# Fitting a nanobody to ribosome hibernation promoting factor

A charged protein surface is an awkward thing to bind. Its polar groups are content in water, so a binder that covers them must replace their lost hydrogen bonds while finding enough nonpolar surface to grip. This site, on ribosome hibernation promoting factor from Lentisphaerota, posed that problem with helices and loops that mixed acidic, basic, aromatic and aliphatic side chains.

Target sequence: MEIIVSGRHFTVTNELKSHVEDKLNAILSDKHLKISSVRVVLSVEKNRSQAEIVVNGKNLSFEADHDAYDMYEAIDKTVLKIEHQLSKRVDKLQDHHKKDSKPVLAEEATEEAAD

Starting nanobody (VHH): DVQLVESGGGLVQAGGSLRLSCAASGFTLSDFSMYWGRQAPGKGREWVSGIYAEDGTTAYASSVKGRFTISRDNAKNTLYLQMNNLKPEDTALYYCVKAGEPPGGGGLSLEDYYYWGQGTQVTVSS

Computed backbone of the complex, before any changes:
Amino acid sequence: MEIIVSGRHFTVTNELKSHVEDKLNAILSDKHLKISSVRVVLSVEKNRSQAEIVVNGKNLSFEADHDAYDMYEAIDKTVLKIEHQLSKRVDKLQDHHKKDSKPVLAEEATEEAAD
Amino acid sequence: DVQLVESGGGLVQAGGSLRLSCAASGFTLSDFSMYWGRQAPGKGREWVSGIYAEDGTTAYASSVKGRFTISRDNAKNTLYLQMNNLKPEDTALYYCVKAGEPPGGGGLSLEDYYYWGQGTQVTVSS
């Protein structure tokens, strides 16, 4: 997985690049996903910060952006949007696998509903 | 005249807990995103945790998630970091950090848009 971080109208510091990489690695290291590239564009205009993230891989593509006056907030909110899309994709894949195991699913669901 | 005064650091054994405090003055703490940062010996600064002005949500570095909790008390204008299950690698100078305005054209580094306190030392012994 290759993460490319670039700044529009400013230079991305090592500290900021490390923050982006930590957040993205935390959500994109799932072995079920074959991520080929992650492109991050950070920009600052008119006292606003924006983070835009595009994730591409085998049979998947996610993108999100978020504006905030704080760059760390913009990054983290954008990462959360990507994570949300990722969770829906993973749940759909796991749901498909679990439906193929119908007898176990029925028993477990009945017991959990009692509590 | 933004001021951030950290306290609550100290020496603690591995597995122990500490609560850091950051008393803020010169601004209303809840109007701004607030962070905890740290700097371990011989390393650069590291973002640890944040609470965001937009909606009050919290975020954590992967190395501390599940062990650290950021919170704030708006009535006291104070930011907190509860640190549980401390490890020797958590040893660092911990800073309270206030988000500022992004540059409008000043030509400064992005670091200059954040206000950092002087820090409180946390030392975790094995």
């Amino acid at each position: 997985m290759e993460i490319i971080v670039s700044g529009r109208h400013f230079t991305v510091t090592n500290e900021l690049k490390s923050h982006v990489e930590d957040k993205l690695n935390a959500i994109l290291s799932d072995k079920h996903l074959k991520i080929s590239s992650v492109r991050v564009v950070l920009s600052v205009e008119k006292n606003r910060s924006q983070a835009e993230i595009v994730v591409n891989g085998k049979n998947l593509s996610f993108e999100a952006d978020h504006d905030a006056y704080d760059m760390y907030e913009a990054i983290d909110k954008t990462v959360l949007k990507i994570e949300h899309q990722l969770s829906k994709r993973v749940d759909k894949l796991q749901d498909h696998h679990k439906k193929d195991s119908k007898p176990v699913l029925a028993e477990e669901a009945t017991e959990e509903a009692a509590d | 005249d933004v001021q951030l005064v950290e306290s609550g650091g100290g020496l603690v054994q591995a597995g122990g807990s500490l609560r850091l405090s950051c008393a803020a003055s010169g601004f209303t703490l809840s109007d701004f995103s607030m962070y905890w940062g740290r700097q371990a010996p011989g390393k650069g600064r590291e973002w640890v945790s944040g609470i965001y002005a937009e909606d009050g949500t919290t975020a954590y570095a992967s190395s501390v998630k599940g062990r650290f909790t950021i919170s704030r008390d708006n009535a006291k204008n104070t930011l907190y970091l509860q640190m549980n299950n401390l490890k020797p690698e958590d040893t660092a100078l911990y800073y309270c950090v206030k988000a500022g305005e992004p540059p409008g054209g000043g030509g400064l580094s992005l670091e200059d848009y954040y206000y950092w306190g002087q820090g409180t030392q946390v030392t975790v012994s094995s």

Every structure and binding outcome here came from computational prediction, not laboratory measurement. Residues are numbered sequentially along each chain, not by an antibody scheme. A script chose the mutations, always in the binder, and applied each round to the best design so far.

## Round 1: G106Q

The binder's G106, in CDR3, had no stable contact with the target. I'd call G106Q neutral for predicted binding, and it was not kept. The glutamine only grazed target H9, while binder E111 gained a hydrogen bond to target T13. Neither contact seemed to count for much.

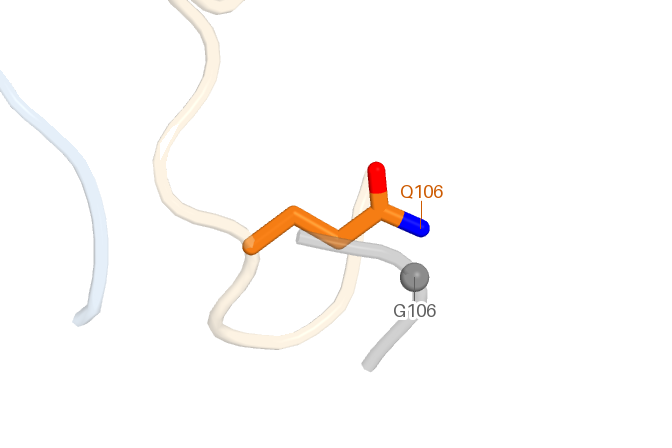
G106Q, with the old binder laid onto the new pose and no target residue near enough to draw; close-ups show old side chains in gray, new ones in orange and target residues in blue. Throughout, dashed lines are the polar contacts of just the one model drawn; the text counts only contacts that most of the models share.

## Round 2: T57L

In CDR2, T57 brushed target K77. Taken alone, T57L was predicted to bind more tightly than the best design so far, and it was carried forward. Leucine lightly touched target K77 and L80, while binder P102 lost its packing against target R48. A longer nonpolar side chain probably suited the neighboring leucine and the hydrocarbon stem of the lysine.

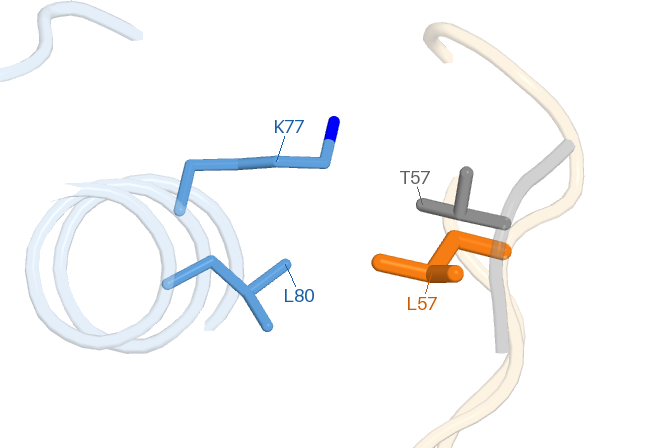
T57L beside target K77 and L80.

## Round 3: Y52L

The CDR2 residue Y52 lay against target Y72, E73 and D76 and hydrogen-bonded to D76. Once Y52L was introduced, the nanobody became a far weaker binder in the prediction, so tyrosine stayed. Leucine touched only target E73, and binder S33 lost its packing on target D70. Giving up both a broad ring and a hydrogen-bond donor likely explained the drop.

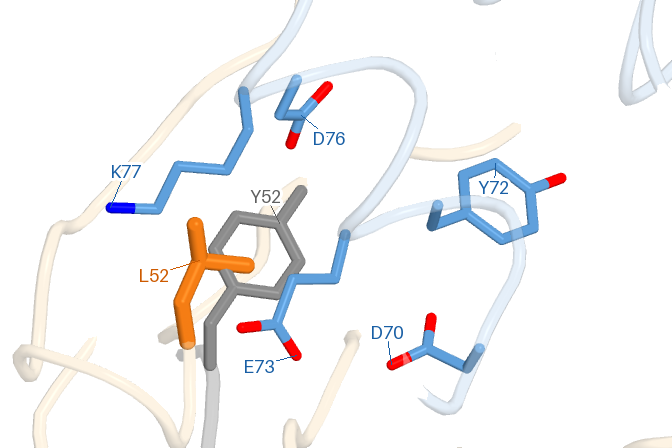
Y52L with target D70, Y72, E73, D76 and K77.

## Round 4: Y35R, E101P, G106Q and G107P

In CDR1, Y35 hydrogen-bonded to target D70 and packed against D70 and Y72. In CDR3, E101 rested on target Y69 with a backbone hydrogen bond, G106 grazed target H9, and G107 paired with the backbone of H9. The modelled interface with all four mutations was likely better than that of the best design so far, and all were kept.

Binder R35 packed against target Y72, Q106 against H9 and P107 against V44, while P101 made no lasting contact. Binder Y113 gained a hydrogen bond to the backbone of target Y69. Adding a positive charge and removing a negative one may have suited this acidic patch, and the prolines may have stiffened CDR3, but no single mutation could be credited.

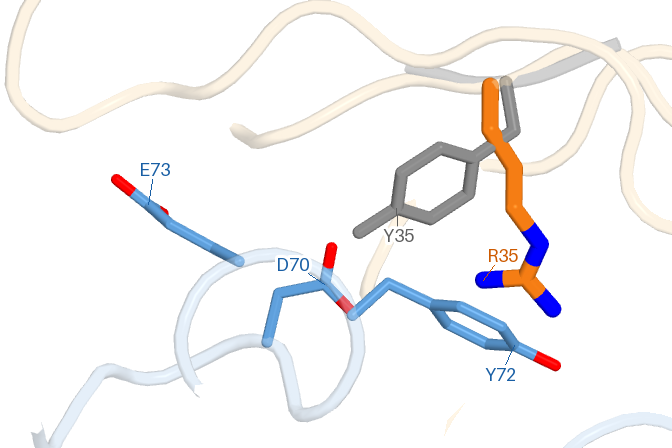
Y35R with target D70, Y72 and E73.

## Round 5: Y52R

Binder Y52 still spanned target Y72, E73 and D76, hydrogen-bonding to the last. When Y52R was introduced, the predicted complex was much weaker, and the mutation was dropped. The model could not place the binder reliably, so there were no new contacts to interpret. Nearby acids apparently did not make a flexible cation a substitute for the ring.

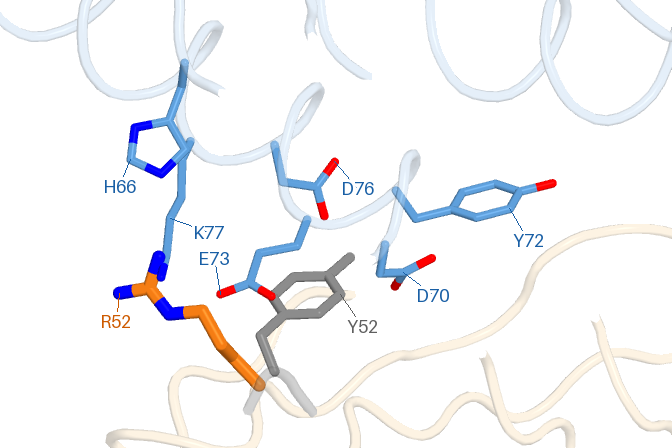
Y52R laid onto the earlier design's pose, with target H66, D70, Y72, E73, D76 and K77.

## Round 6: F32Y

F32, in the binder's CDR1, did not consistently touch the target. Under F32Y, predicted affinity hardly moved, and the mutation was left behind. Tyrosine made no regular contact either, so its hydroxyl presumably found no partner across the interface.

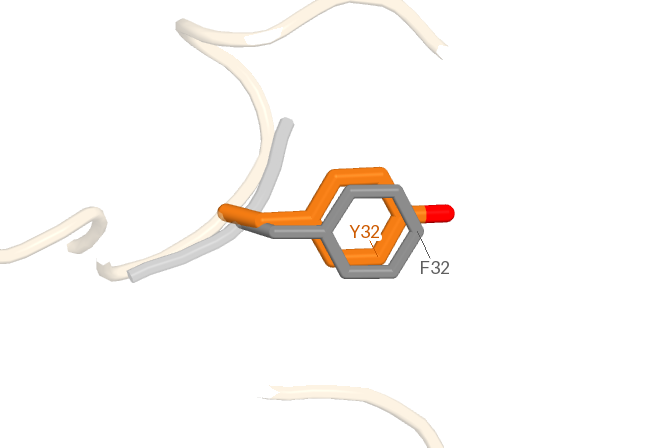
F32Y, with no target residue close enough to draw.

## Round 7: Y52S

This mutation replaced the binder tyrosine that covered target Y72 and E73 and bonded to D76. I'd call Y52S a heavy loser for predicted binding, and it was discarded. Serine touched only target E73, and binder E54 lost its backbone hydrogen bond to that residue. A hydroxyl on so short a side chain probably could not reach target D76, and the ring's packing was gone too.

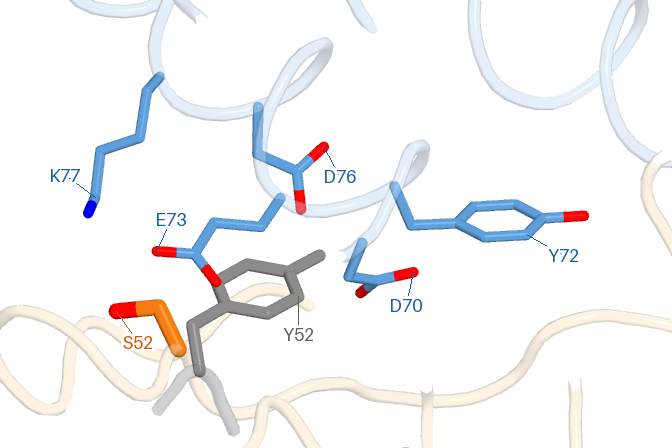
Y52S with target D70, Y72, E73, D76 and K77.

## Round 8: R35K

Binder R35 packed against target Y72. Taken alone, R35K was expected to bind less tightly than the best design so far, so arginine stayed. Lysine formed a salt bridge with target E15 instead, while binder Y113 and Y114 lost hydrogen bonds to the backbones of target Y69 and M71. Charge alone seemed insufficient: arginine's flat guanidinium group may have sat better against the aromatic ring.

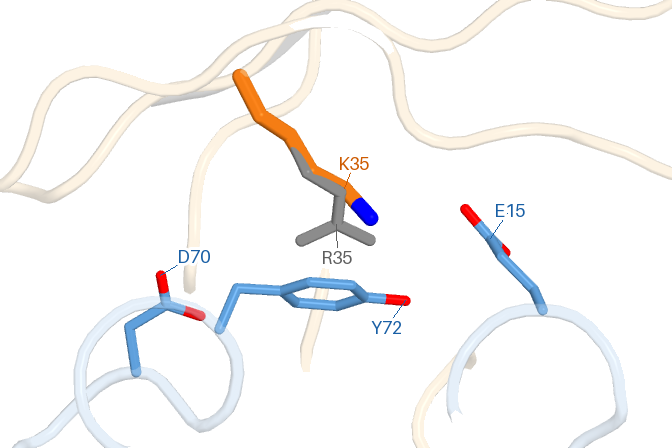
R35K with target E15, D70 and Y72.

## Round 9: E54L, P103R, P107S and Y114W

In CDR2, E54 formed salt bridges with target R48 and K77 and hydrogen-bonded to H66 and, through the backbone, to the like-charged E73. In CDR3, P103 grazed target K46, P107 packed against V44, and Y114 hydrogen-bonded to D70 and the M71 backbone. Once these mutations were introduced, the nanobody became a far weaker predicted binder, and none was kept.

The pose shifted. Binder L54 lost steady contact, R103 and S107 merely brushed target V44 and T11 respectively, and W114 lay against target Y72 without tyrosine's hydrogen bonds. Losing two polar anchors was a plausible cause, though the individual effects could not be separated.

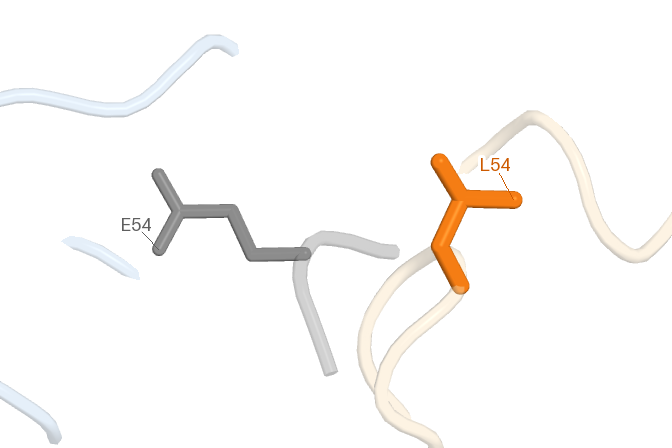
E54L, with the old binder laid onto the new pose and no target residue near enough to draw.

## Round 10: Y113S

In CDR3, Y113 packed against target Y69 and hydrogen-bonded to its backbone and to target S49. The predicted interface for Y113S was about as good as that of the best design so far, which stayed in place. Serine had no stable contact, and binder L110 came away from target L16. These losses did not explain the tie, which suggested that the tyrosine mattered less than it appeared to.

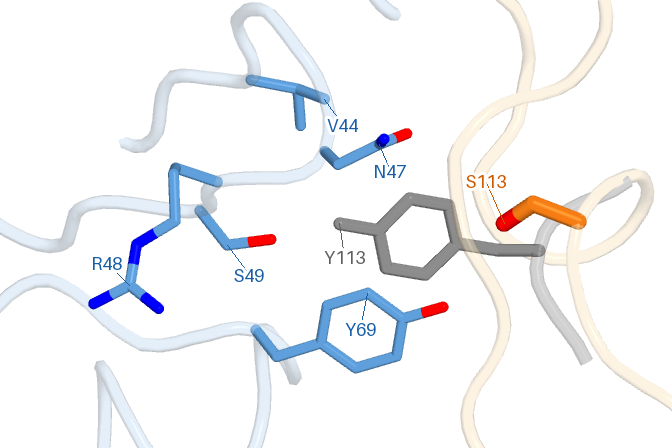
Y113S with target V44, N47, R48, S49 and Y69.

## Round 11: A99P and Q106G

In CDR3, A99 rested on target D70 and Q106 on target H9. When A99P and Q106G were introduced, the modelled complex was essentially no different in strength, and neither was kept. Proline packed against target Y69 and D70, while glycine lost contact. Binder F32 and E111 gained packing, but Y113 and Y114 lost hydrogen bonds to the target backbone, so gains and losses may have cancelled.

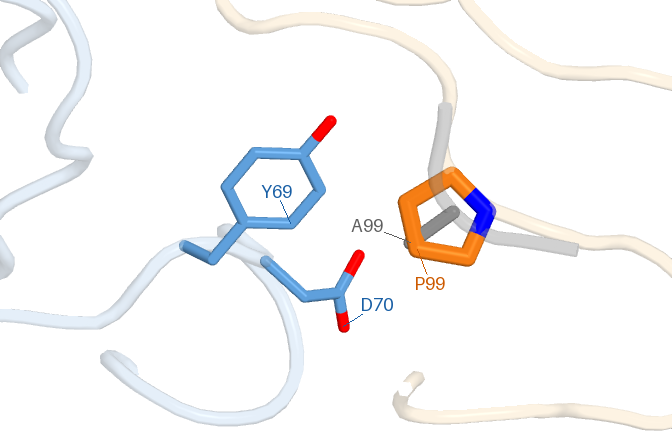
A99P with target Y69 and D70.

## Round 12: L29I

The CDR1 residue L29 had no regular target contact. Under L29I, computed affinity stayed about level, and leucine was retained. Isoleucine also stayed off the interface, which probably explained the tie. Binder Y113 traded its hydrogen bond to the target Y69 backbone for packing on V44, at no apparent cost.

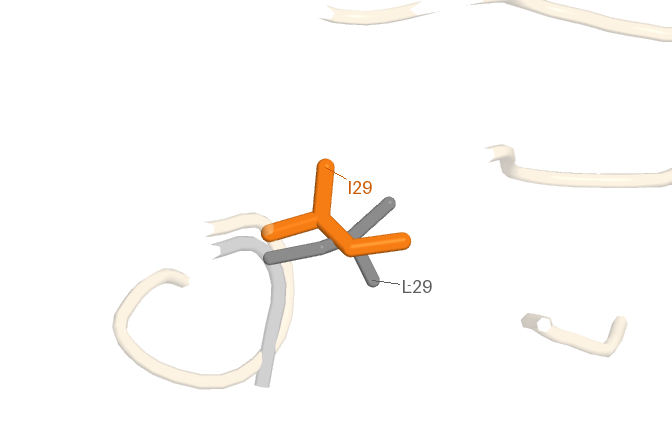
L29I, with no target residue close enough to draw.

## Round 13: T58I and A59S

In CDR2, T58 had no steady target contact, while A59 lightly touched target K23 and D76. I'd call T58I with A59S a winner for predicted binding, and both were carried forward. Binder I58 remained out of contact, but S59 hydrogen-bonded to both target residues. A hydroxyl can accept from lysine and donate to aspartate, making serine the likelier contributor, although neither mutation was tried alone.

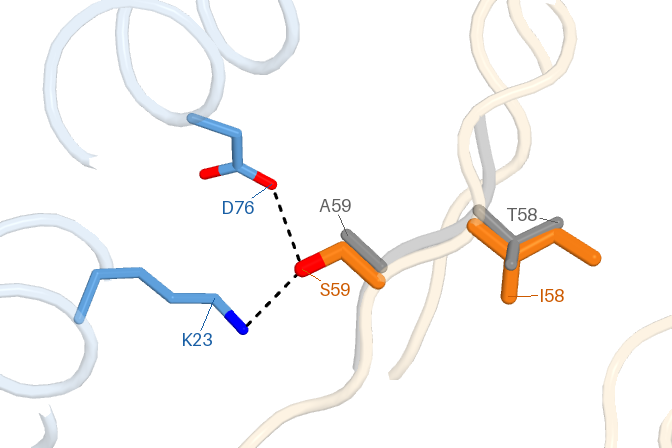
A59S and T58I with target K23 and D76.

## Round 14: Y52I, A53P, P107R and Y113L

In CDR2, Y52 held its usual contacts with target Y72, E73 and D76, and A53 grazed E73. In CDR3, P107 now lacked stable contact, and Y113 packed against target V44. Taken together, these mutations were predicted to bind much less tightly than the best design so far, and all were dropped.

Binder I52 packed against target E73 and K77 but lost Y72 and D76, and binder E54 lost hydrogen bonds to target H66 and E73. The other three new residues made slight contact or none. Earlier rounds made losing Y52 the leading suspect, without proving it here.

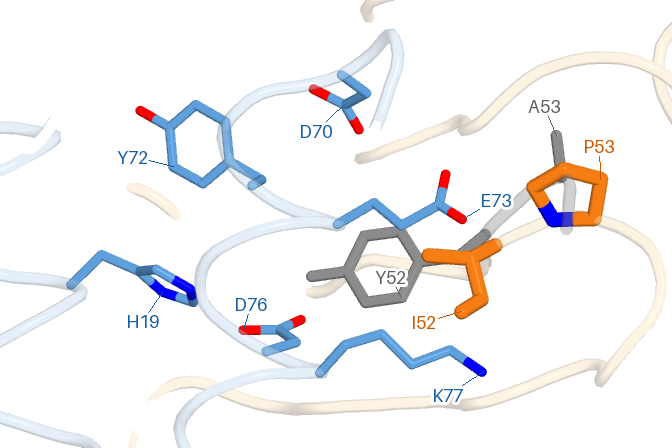
Y52I and A53P with target H19, D70, Y72, E73, D76 and K77.

## Round 15: Y52H

Binder Y52 packed against target Y72, E73 and D76 and donated its hydrogen bond to D76. Once Y52H was introduced, the nanobody became a weaker predicted binder, and the mutation was not kept. Histidine preserved all those contacts, which probably explained why it cost less than leucine, serine or arginine. The contacts did not explain the remaining gap; perhaps the smaller ring filled the space less well.

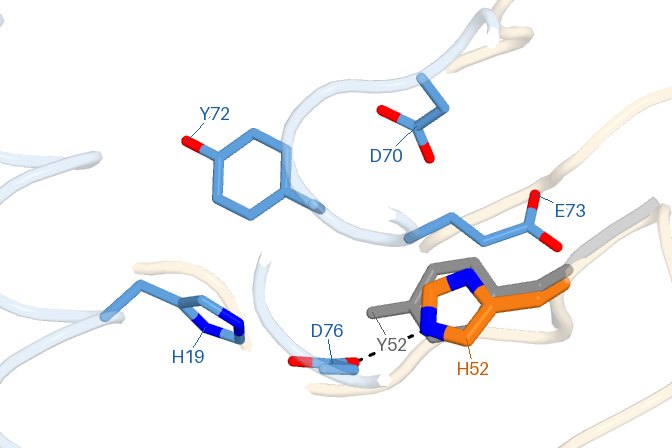
Y52H with target H19, D70, Y72, E73 and D76.

## Round 16: Y52R and Y114R

Binder Y52 bonded to target D76 while covering Y72 and E73, and binder Y114 hydrogen-bonded to target D70 and the M71 backbone. The predicted interface for this pair was likely far worse than that of the best design so far, and both were discarded. No dependable binding pose emerged. Y52R alone had already done the same, so the effect of Y114R remained unknown.

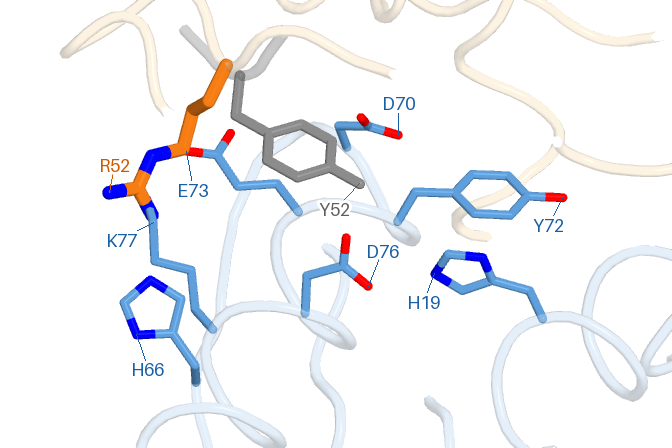
Y52R laid onto the earlier design's pose, with target H19, H66, D70, Y72, E73, D76 and K77.

## What the predictions favor

The best design overall came from round 13 and carried Y35R, T57L, T58I, A59S, E101P, G106Q and G107P. It was predicted to bind far better than the starting nanobody, with a confidently modelled interface.

Final sequence: DVQLVESGGGLVQAGGSLRLSCAASGFTLSDFSMRWGRQAPGKGREWVSGIYAEDGLISYASSVKGRFTISRDNAKNTLYLQMNNLKPEDTALYYCVKAGPPPGGQPLSLEDYYYWGQGTQVTVSS

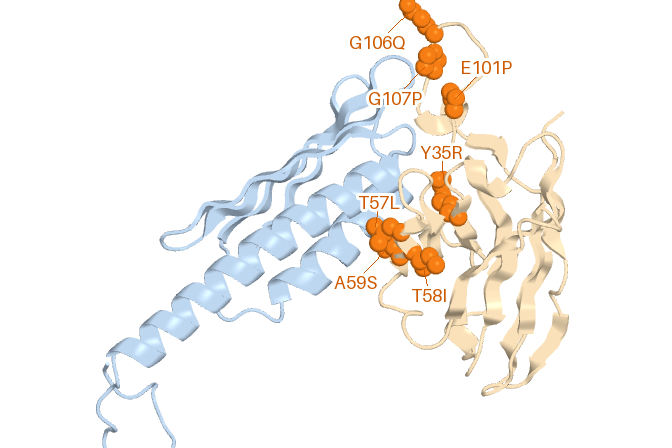
The final complex, with the target pale blue, the binder pale orange and side chains that differ from the start shown as orange spheres.

The predictions centered on the target stretch from D70 to L80. Their clearest preference was at binder position 52, for an aromatic ring that covered target Y72 and E73 and hydrogen-bonded to D76, with tyrosine ahead of histidine. At binder position 35 they favored arginine over lysine; in the final model it packed against target Y72 and formed a salt bridge with D70. They also favored nonpolar leucine at binder 57, beside target K77 and L80, and probably a small hydroxyl at binder 59, between target K23 and D76.

Binder E54 and Y114 looked worth preserving as polar partners for target H66 and K77, and for D70 and M71, respectively, though neither was changed alone. Binder W47 covered target H19, K23 and Y72 but was never varied. The substitutions tried at binder positions 29, 32, 106 and 113 made little difference on their own. Above all, the predictions argued against small, aliphatic or long cationic side chains at binder position 52, and against assuming that any positive charge would suit an acidic patch.